Designing a minibinder for a Frankiaceae von Willebrand factor type A protein

How does a small protein grip a surface crowded with charges of both signs? The target, a von Willebrand factor type A protein from Frankiaceae, presents helices and loops where acidic and basic side chains lie among small nonpolar ones. Covering a charge strips away its water, a cost that a binder must repay through pairing or packing.

Target sequence: MPISLEKIEAQAPELLSLVKEARSRLSAQALDTARAKVALCVDHSGSMRALYVKGVVQRIAERALALATQFDDDGAIDVFIFDTGAVHAGELTLADYAGGIDRLRTGRRMGRTDYAAAMTLVREHFPADGLPVYVLFVTDGAPNSRTAARQELVTASQRNIFYKFLGVGEGPFDFLRRLDDLRGRPVDNAHFVEPDDIEALDDRQVFDLLLAEYPQWLDEARKAGLLT

Starting minibinder, 78 residues: NPLEGLTPSERIERRRAPFVANALATAAEDLAMANDKELQDAIDFAQRRQGRNAYEDGLLAILLAERERRIRAGTFHP

Co-folded model of the target and the binder:
């Protein structure tokens, strides 16, 4: 059950236009009745500092939240932060999202880039017999261990988990560009997008980018018996 | 009752205030480690944004205050 526009206006009126656009783009993809859990994995390496300071990561989280209000009746996103390790940092909701990325990362030092640690936490957090899990995975570079990241993606391909990898900043992104070559997966559970400047896109363009390949994955995952 | 007589917008801001305060404290700590170019880029982006909420207004104030501190110290060279 999507959250009503009246509830959005009452709790977070500044998000109203964003949620309206999310709803419009979901309808255009025939996803207006689709349900999912939305997770956000955010790279907290030292190279990401400018994107946190400028609020770019916060604005990406707001778009993920807008999708979640239309996919899930509690309208929350689970936030996972990865640097040298990873944590499930908590949730963002309509009531507490403002500045929420900075709040959830309080006390963490920026470090390295442990994709696999974040991906493991996502797989362990969500039930295999629950709703499909849409993961927005935000990074500006390559993982510490390409082997560990590949292994986690292959393991997750046997689950109800879809990864949208969003490349921000300067990269490098050669690892992410080659994910389609990864073998041993019952379904292609990952899609990589690298807009030149996410902040230059309008909301329609952002949601079209986020939703690309998701309907195809839902169909393939259902055929593979990964969904209820 | 401190909520009596507030507009809906003011009630939302009042509810958010403790979360916003923690967020701004984290932003201020991280900003101290940002170089001059990063600081100036953040100011430029924040000044172009329209319709800032209380968190975004607070963030811009912190950015401007840090630039002033660096200018007074003679260290600001973006």
């Amino acid at each position: 059950m999507p959250i009503s526009l009246e509830k959005i206006e009452a709790q977070a009126p500044e998000l109203l236009s964003l949620v309206k656009e999310a709803r419009s783009r979901l309808s255009a993809q025939a996803l207006d009745t689709a349900r999912a859990k939305v997770a956000l994995c955010v790279d907290h390496s030292g190279s990401m500092r400018a994107l946190y300071v400028k609020g770019v990561v916060q604005r990406i989280a707001e778009r993920a939240l807008a999708l979640a209000t239309q996919f899930d009746d509690d309208g929350a996103i689970d936030v996972f932060i990865f640097d040298t390790g990873a944590v499930h940092a908590g949730e963002l909701t309509l009531a507490d999202y403002a500045g929420g990325i900075d709040r959830l990362r309080t006390g963490r030092r920026m470090g390295r880039t442990d994709y696999a640690a974040a991906m493991t936490l996502v797989r362990e957090h969500f039930p295999a017999d629950g709703l499909p899990v849409y993961v927005l995975f935000v990074t500006d570079g390559a993982p510490n261990s390409r082997t560990a990241a590949r292994q986690e993606l292959v393991t997750a391909s046997q689950r109800n988990i879809f990864y949208k990898f969003l490349g921000v900043g300067e990269g490098p992104f050669d690892f992410l560009r080659r994910l389609d070559d990864l073998r041993g997966r019952p379904v292609d559970n990952a899609h990589f997008v690298e807009p030149d400047d996410i902040e230059a896109l309008d909301d329609r363009q952002v949601f079209d980018l986020l939703l690309a390949e998701y309907p195809q994955w839902l169909d393939e995952a259902r055929k593979a018996g990964l969904l209820t | 009752n401190p909520l009596e007589g507030l507009t809906p917008s003011e009630r939302i801001e009042r509810r958010r205030a403790p979360f916003v305060a923690n967020a701004l404290a984290t932003a201020a700590e991280d900003l101290a480690m940002a170089n001059d170019k990063e600081l100036q880029d953040a100011i430029d982006f924040a000044q172009r944004r329209q319709g800032r909420n209380a968190y975004e207004d607070g963030l811009l104030a912190i950015l401007l205050a840090e630039r002033e501190r660096r200018i007074r110290a003679g260290t600001f060279h973006p």

All structures and binding effects here are computed, and none is measured. Each trial makes a mutation in the binder's parent sequence, meaning the best design so far, and is judged against that parent.

1. What is the expected effect of V20W on binding? Result: It is expected to diminish binding. V20, in binder helix 1, only grazes target A98, and with tryptophan the binder has no reliable placement. The large ring may not fit here.

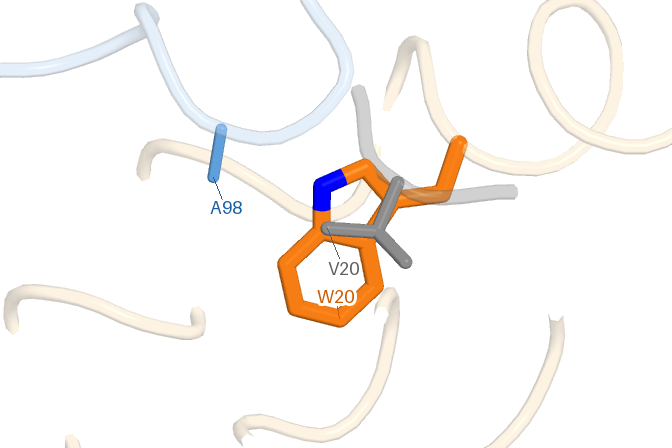
V20W beside target A98, with the old side chain in gray, the new one in orange and the target in blue. These views use one predicted model apiece and draw its polar contacts as dashes; the discussion ignores those that don't recur across predictions.

2. In which direction does R15Y shift affinity? Result: Downward; predicted affinity drops sharply. R15 in helix 1 makes only marginal contact with target A95, yet tyrosine leaves the binding mode uncertain. So light a contact does not explain so large a loss.

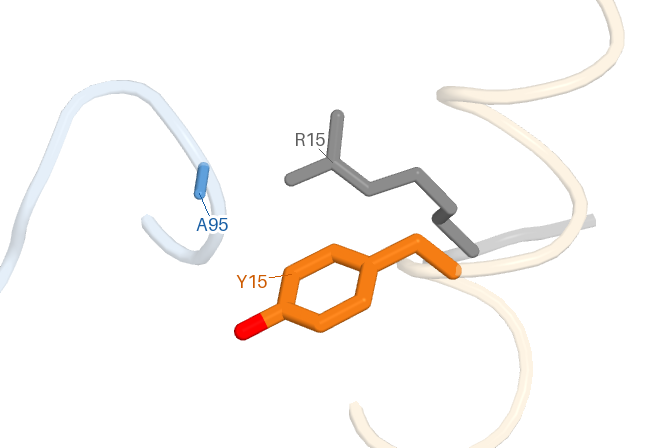
R15Y beside target A95.

3. Is V20A a good idea or a bad one for binding? Result: A bad one; modelled binding drops. Trimming the valine that brushes target A98 leaves no well-defined complex. Since both a larger and a smaller residue lose, valine may be near the size this position suits.

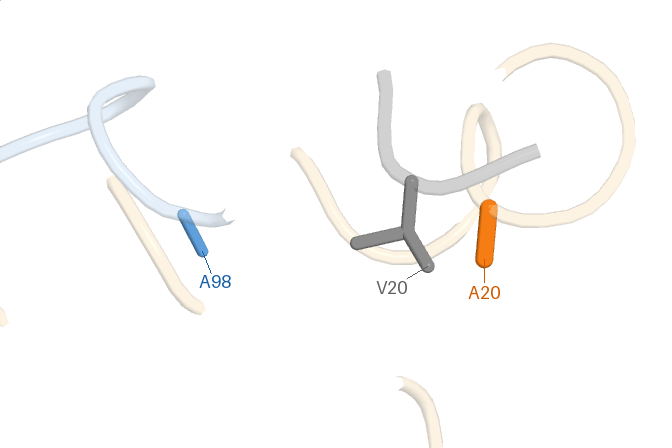
V20A, overlaid on the parent's pose, beside target A98.

4. Is I12E a gain-of-affinity mutation? Result: No, it reduces predicted affinity. I12 in helix 1 rests against target P13, whereas the glutamate variant cannot be placed with confidence. A carboxylate is probably a poor partner for proline's nonpolar ring.

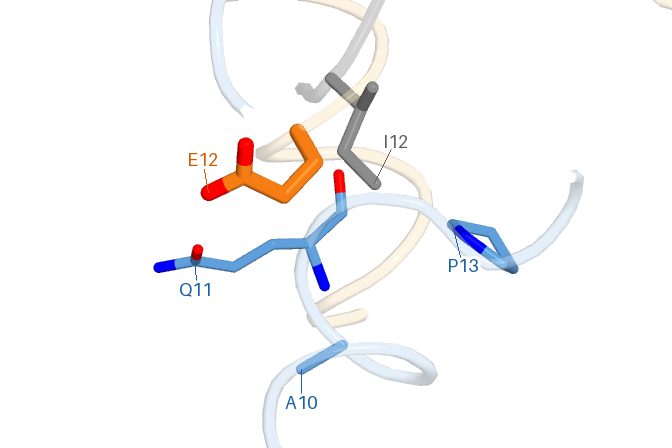
I12E with target A10, Q11 and P13.

5. What is T26D expected to do to binding? Result: It is expected to weaken binding greatly. T26 in helix 1 lies against target D102 and hydrogen-bonds to target T106. Aspartate gives no dependable pose, plausibly because it brings a negative charge up to that of target D102.

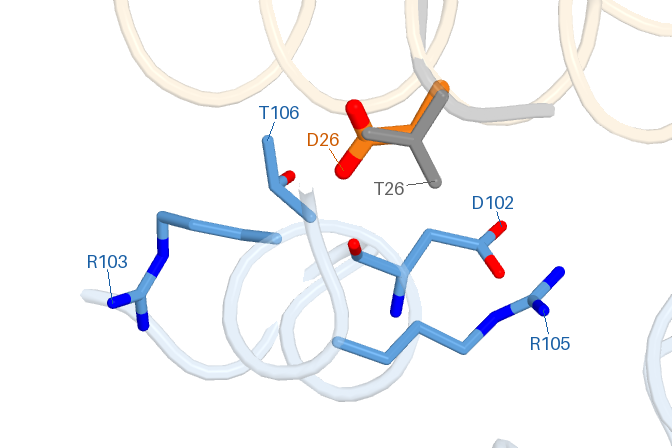
T26D, overlaid on the parent's pose, with target D102, R103, R105 and T106.

6. Which way does A34Q move affinity? Result: Downward; computed affinity falls. A34, in the loop after helix 1, just reaches target R49, and the glutamine variant's placement is unresolved. A longer side chain may crowd the interface or disturb the loop.

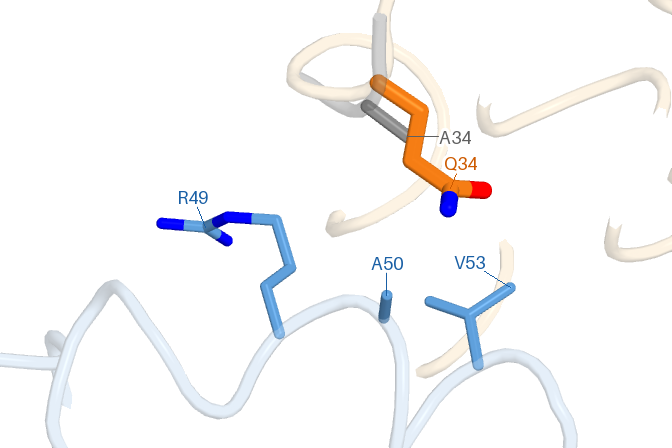
A34Q with target R49, A50 and V53.

7. A34E: good or bad for binding? Result: Bad; predicted binding drops steeply. Replacing alanine's light touch on target R49 with a carboxylate might suggest a salt bridge, but no convincing complex emerges. Taken with A34Q, this suggests that the loop prefers a small residue, even beside a positive charge.

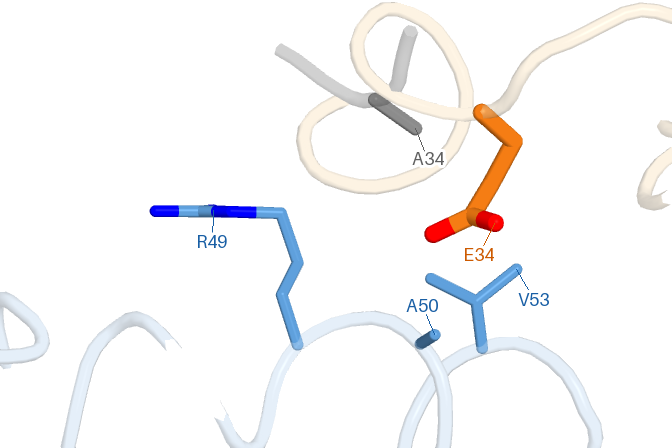
A34E with target R49, A50 and V53.

8. Does M33E gain affinity? Result: No, modelled affinity is much reduced. M33 in helix 1 leans on target R49, and with glutamate the pose becomes unreliable. Arginine offers a hydrocarbon stem as well as a charged tip, so methionine's flexible, nonpolar packing may be worth more here than an opposite charge.

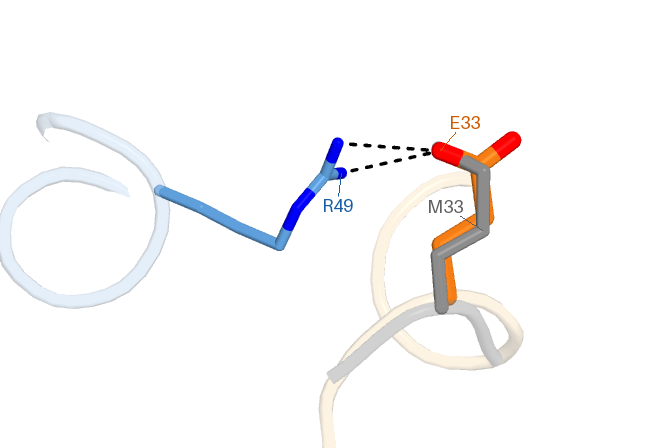
M33E beside target R49.

9. What effect on binding should we expect from N22I? Result: It is expected to enhance binding greatly. N22 in helix 1 scarcely meets target T106, while isoleucine nestles against both target R103 and T106. Binder R16 also gains packing with target A98, and binder A23 with target R103. The branched hydrocarbon probably covers the nonpolar parts of arginine and threonine, seating the helix more snugly. N22I joins the parent sequence.

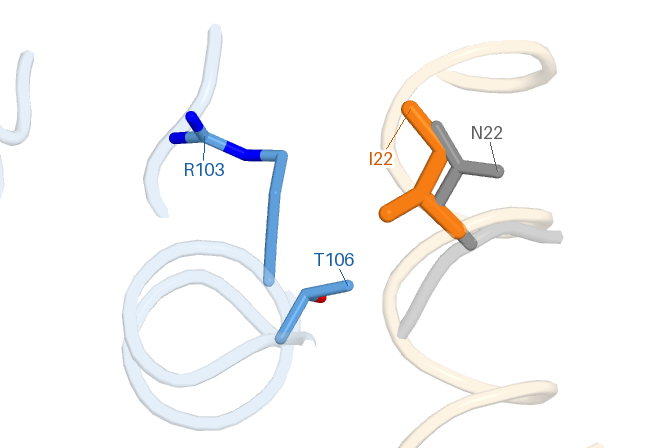
N22I with target R103 and T106.

10. In which direction does I12E shift affinity in this new parent? Result: Downward, and by a large predicted margin. Isoleucine's contact with target P13 gives way to glutamate lying against target Q11. Binder R16 loses its packing with target A98, and binder N53 its hydrogen bond to target E14. Losses in both backgrounds suggest that nonpolar contact helps hold this end of helix 1.

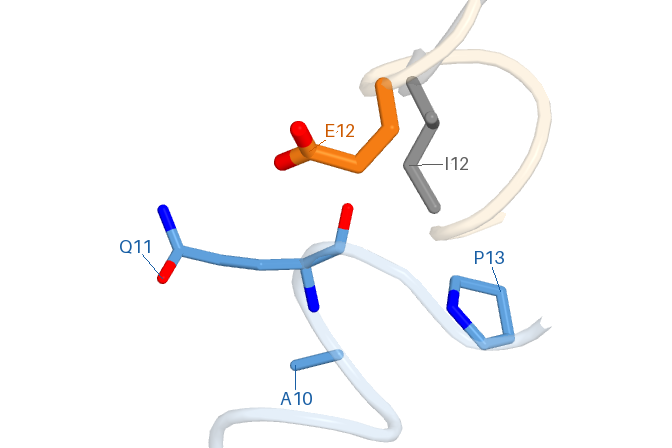
I12E with target A10, Q11 and P13.

11. Is N53Q a good or a bad idea for binding? Result: A bad idea; computed binding declines. The binder's loop residue N53 hydrogen-bonds to target E14, whereas glutamine merely rests against it. Binder R16 and Y55 both lose their packing with target A98. The extra methylene probably moves the amide out of bonding position.

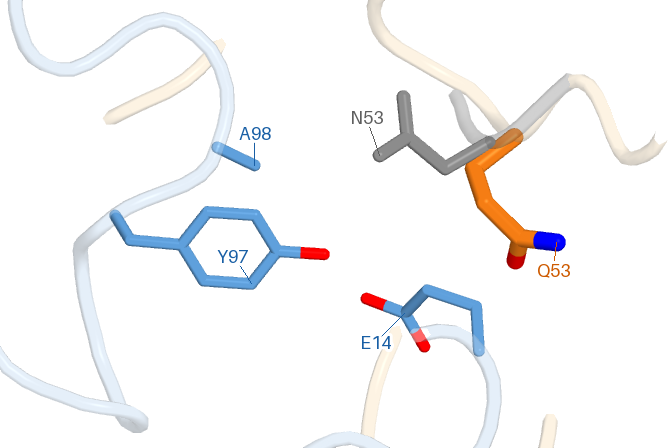
N53Q with target E14, Y97 and A98.

12. Is A23H a mutation that raises affinity? Result: No, it lowers predicted affinity severely. A23 in helix 1 fits against target G99 and R103, and histidine leaves no trustworthy pose. Glycine lets a helix approach closely, so there is probably room for a methyl group but not a ring.

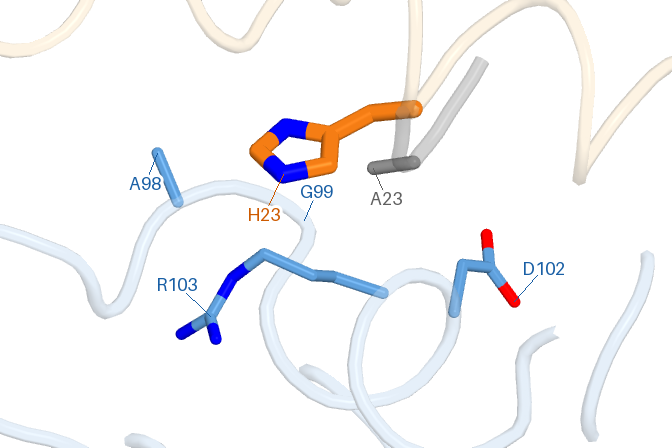
A23H, overlaid on the parent's pose, with target A98, G99, D102 and R103.

13. How is R49A expected to affect binding? Result: It is expected to diminish binding greatly. The binder's own R49, in a loop, lies near the like charge of target R59, and alanine keeps no stable contact with the target. Removing an apparent repulsion might seem helpful, and the contacts do not account for the loss.

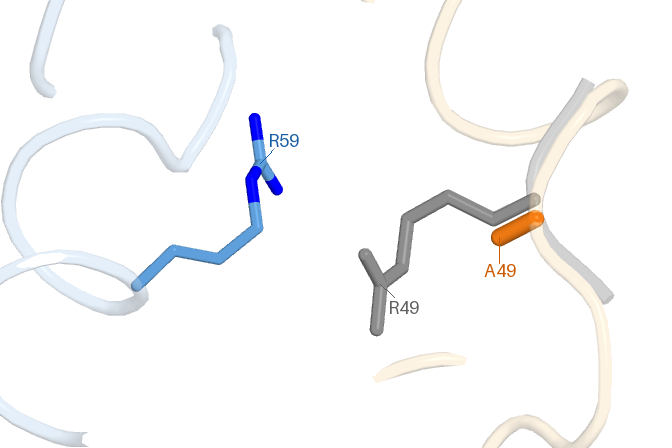
Binder mutation R49A beside target R59.

14. Which way does Y55R push affinity? Result: Downward; modelled affinity falls a long way. Y55 in helix 3 covers target A98 and G99 and hydrogen-bonds to target D102. Arginine could in principle pair with that aspartate, but the variant finds no clear binding mode. Tyrosine's flat ring and hydroxyl seem better matched to this patch.

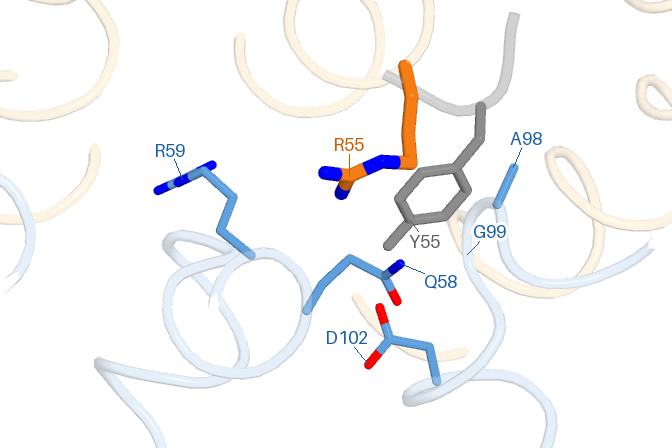
Y55R with target Q58, R59, A98, G99 and D102.

15. L31I: good idea or bad idea for binding? Result: Good idea; predicted affinity rises. L31 in helix 1 only skims target V53, while isoleucine packs against it. The side chains are isomers, so the gain probably comes from shape, with branching nearer the backbone suiting the target's valine. L31I is carried forward with N22I.

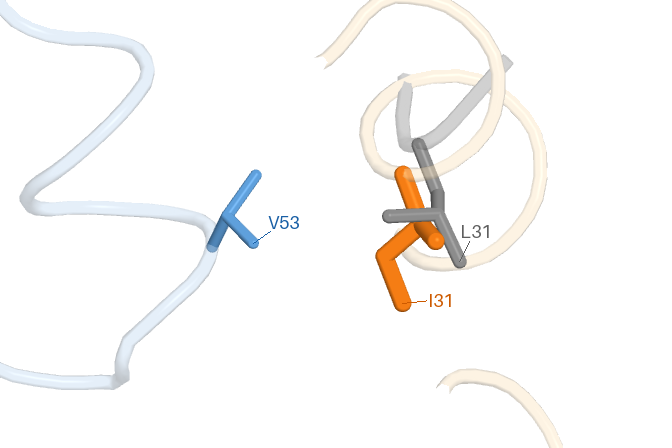
L31I beside target V53.

16. Is F45V a gain-of-affinity mutation? Result: Yes, computed affinity improves. F45 in helix 2 lies against target R59 and E199, whereas valine only brushes target K54 and R59. Binder E13 also comes near the like charge of target E14. These contacts do not explain the gain, though a bulky ring may sit awkwardly among the charged groups. F45V enters the parent sequence.

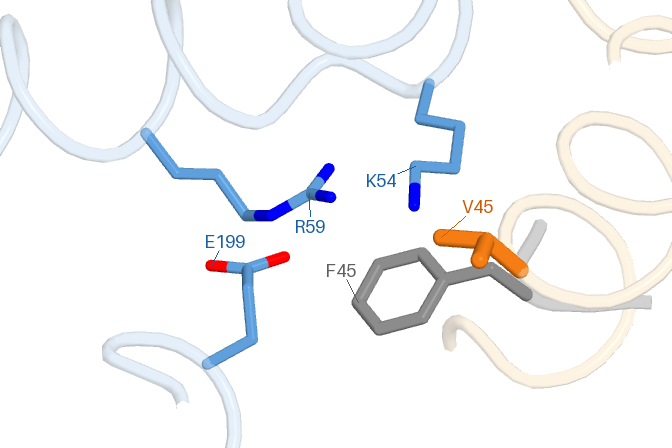
F45V with target K54, R59 and E199.

17. What is the expected effect of R16A on binding? Result: It is expected to weaken binding greatly. R16 in helix 1 hydrogen-bonds to the backbone of target Q11, forms a salt bridge with target E14 and touches target A98. Alanine lacks both the reach and the charge, which probably explains why the variant has no settled pose.

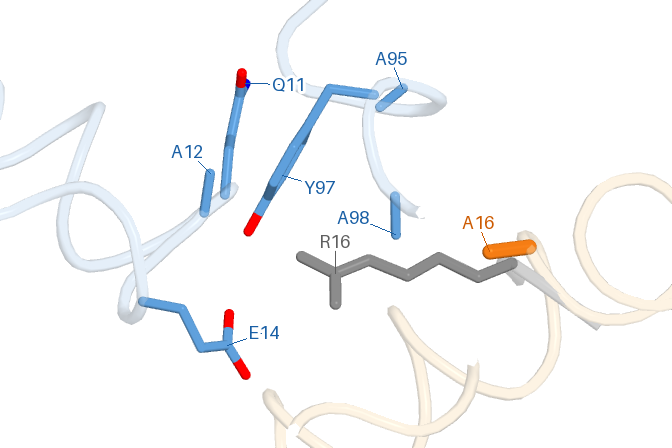
R16A with target Q11, A12, E14, A95, Y97 and A98.

The best design in the series is N22I+L31I+F45V, which has a confidently modelled interface and is predicted to bind far better than the start.

Final sequence: NPLEGLTPSERIERRRAPFVAIALATAAEDIAMANDKELQDAIDVAQRRQGRNAYEDGLLAILLAERERRIRAGTFHP

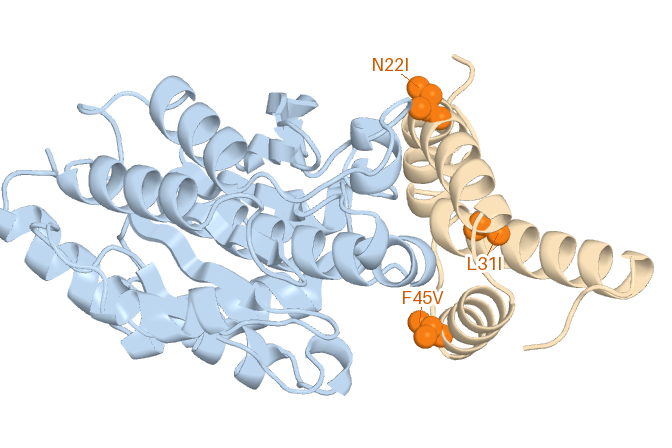
The final complex, with the target in pale blue, the binder in pale orange and the side chains that differ from the start as orange spheres.

What does this target want from a binder? The predictions favor an interface carried mainly by helix 1, with nonpolar side chains even opposite arginines: I12 on target P13, I22 on target R103 and T106, I31 on target V53, and M33 on target R49. They favor alanine at binder positions 23 and 34, and valine over the alternatives tried at 20 and 45.

The favored polar contacts are specific: binder R16 and N53 with target E14, binder T26 with target T106, and binder Y55 with target D102. Binder F19 also packs against target D96 and R103, and binder D30 forms salt bridges with target R49 and R105, though neither position is varied here.

The predictions disfavor acidic residues at binder positions 12, 26, 33 and 34, rings at 20 and 23, a longer amide at 53 and arginine at 55. They also favor keeping the binder's arginines at 15, 16 and 49, although only R16 has contacts that suggest why.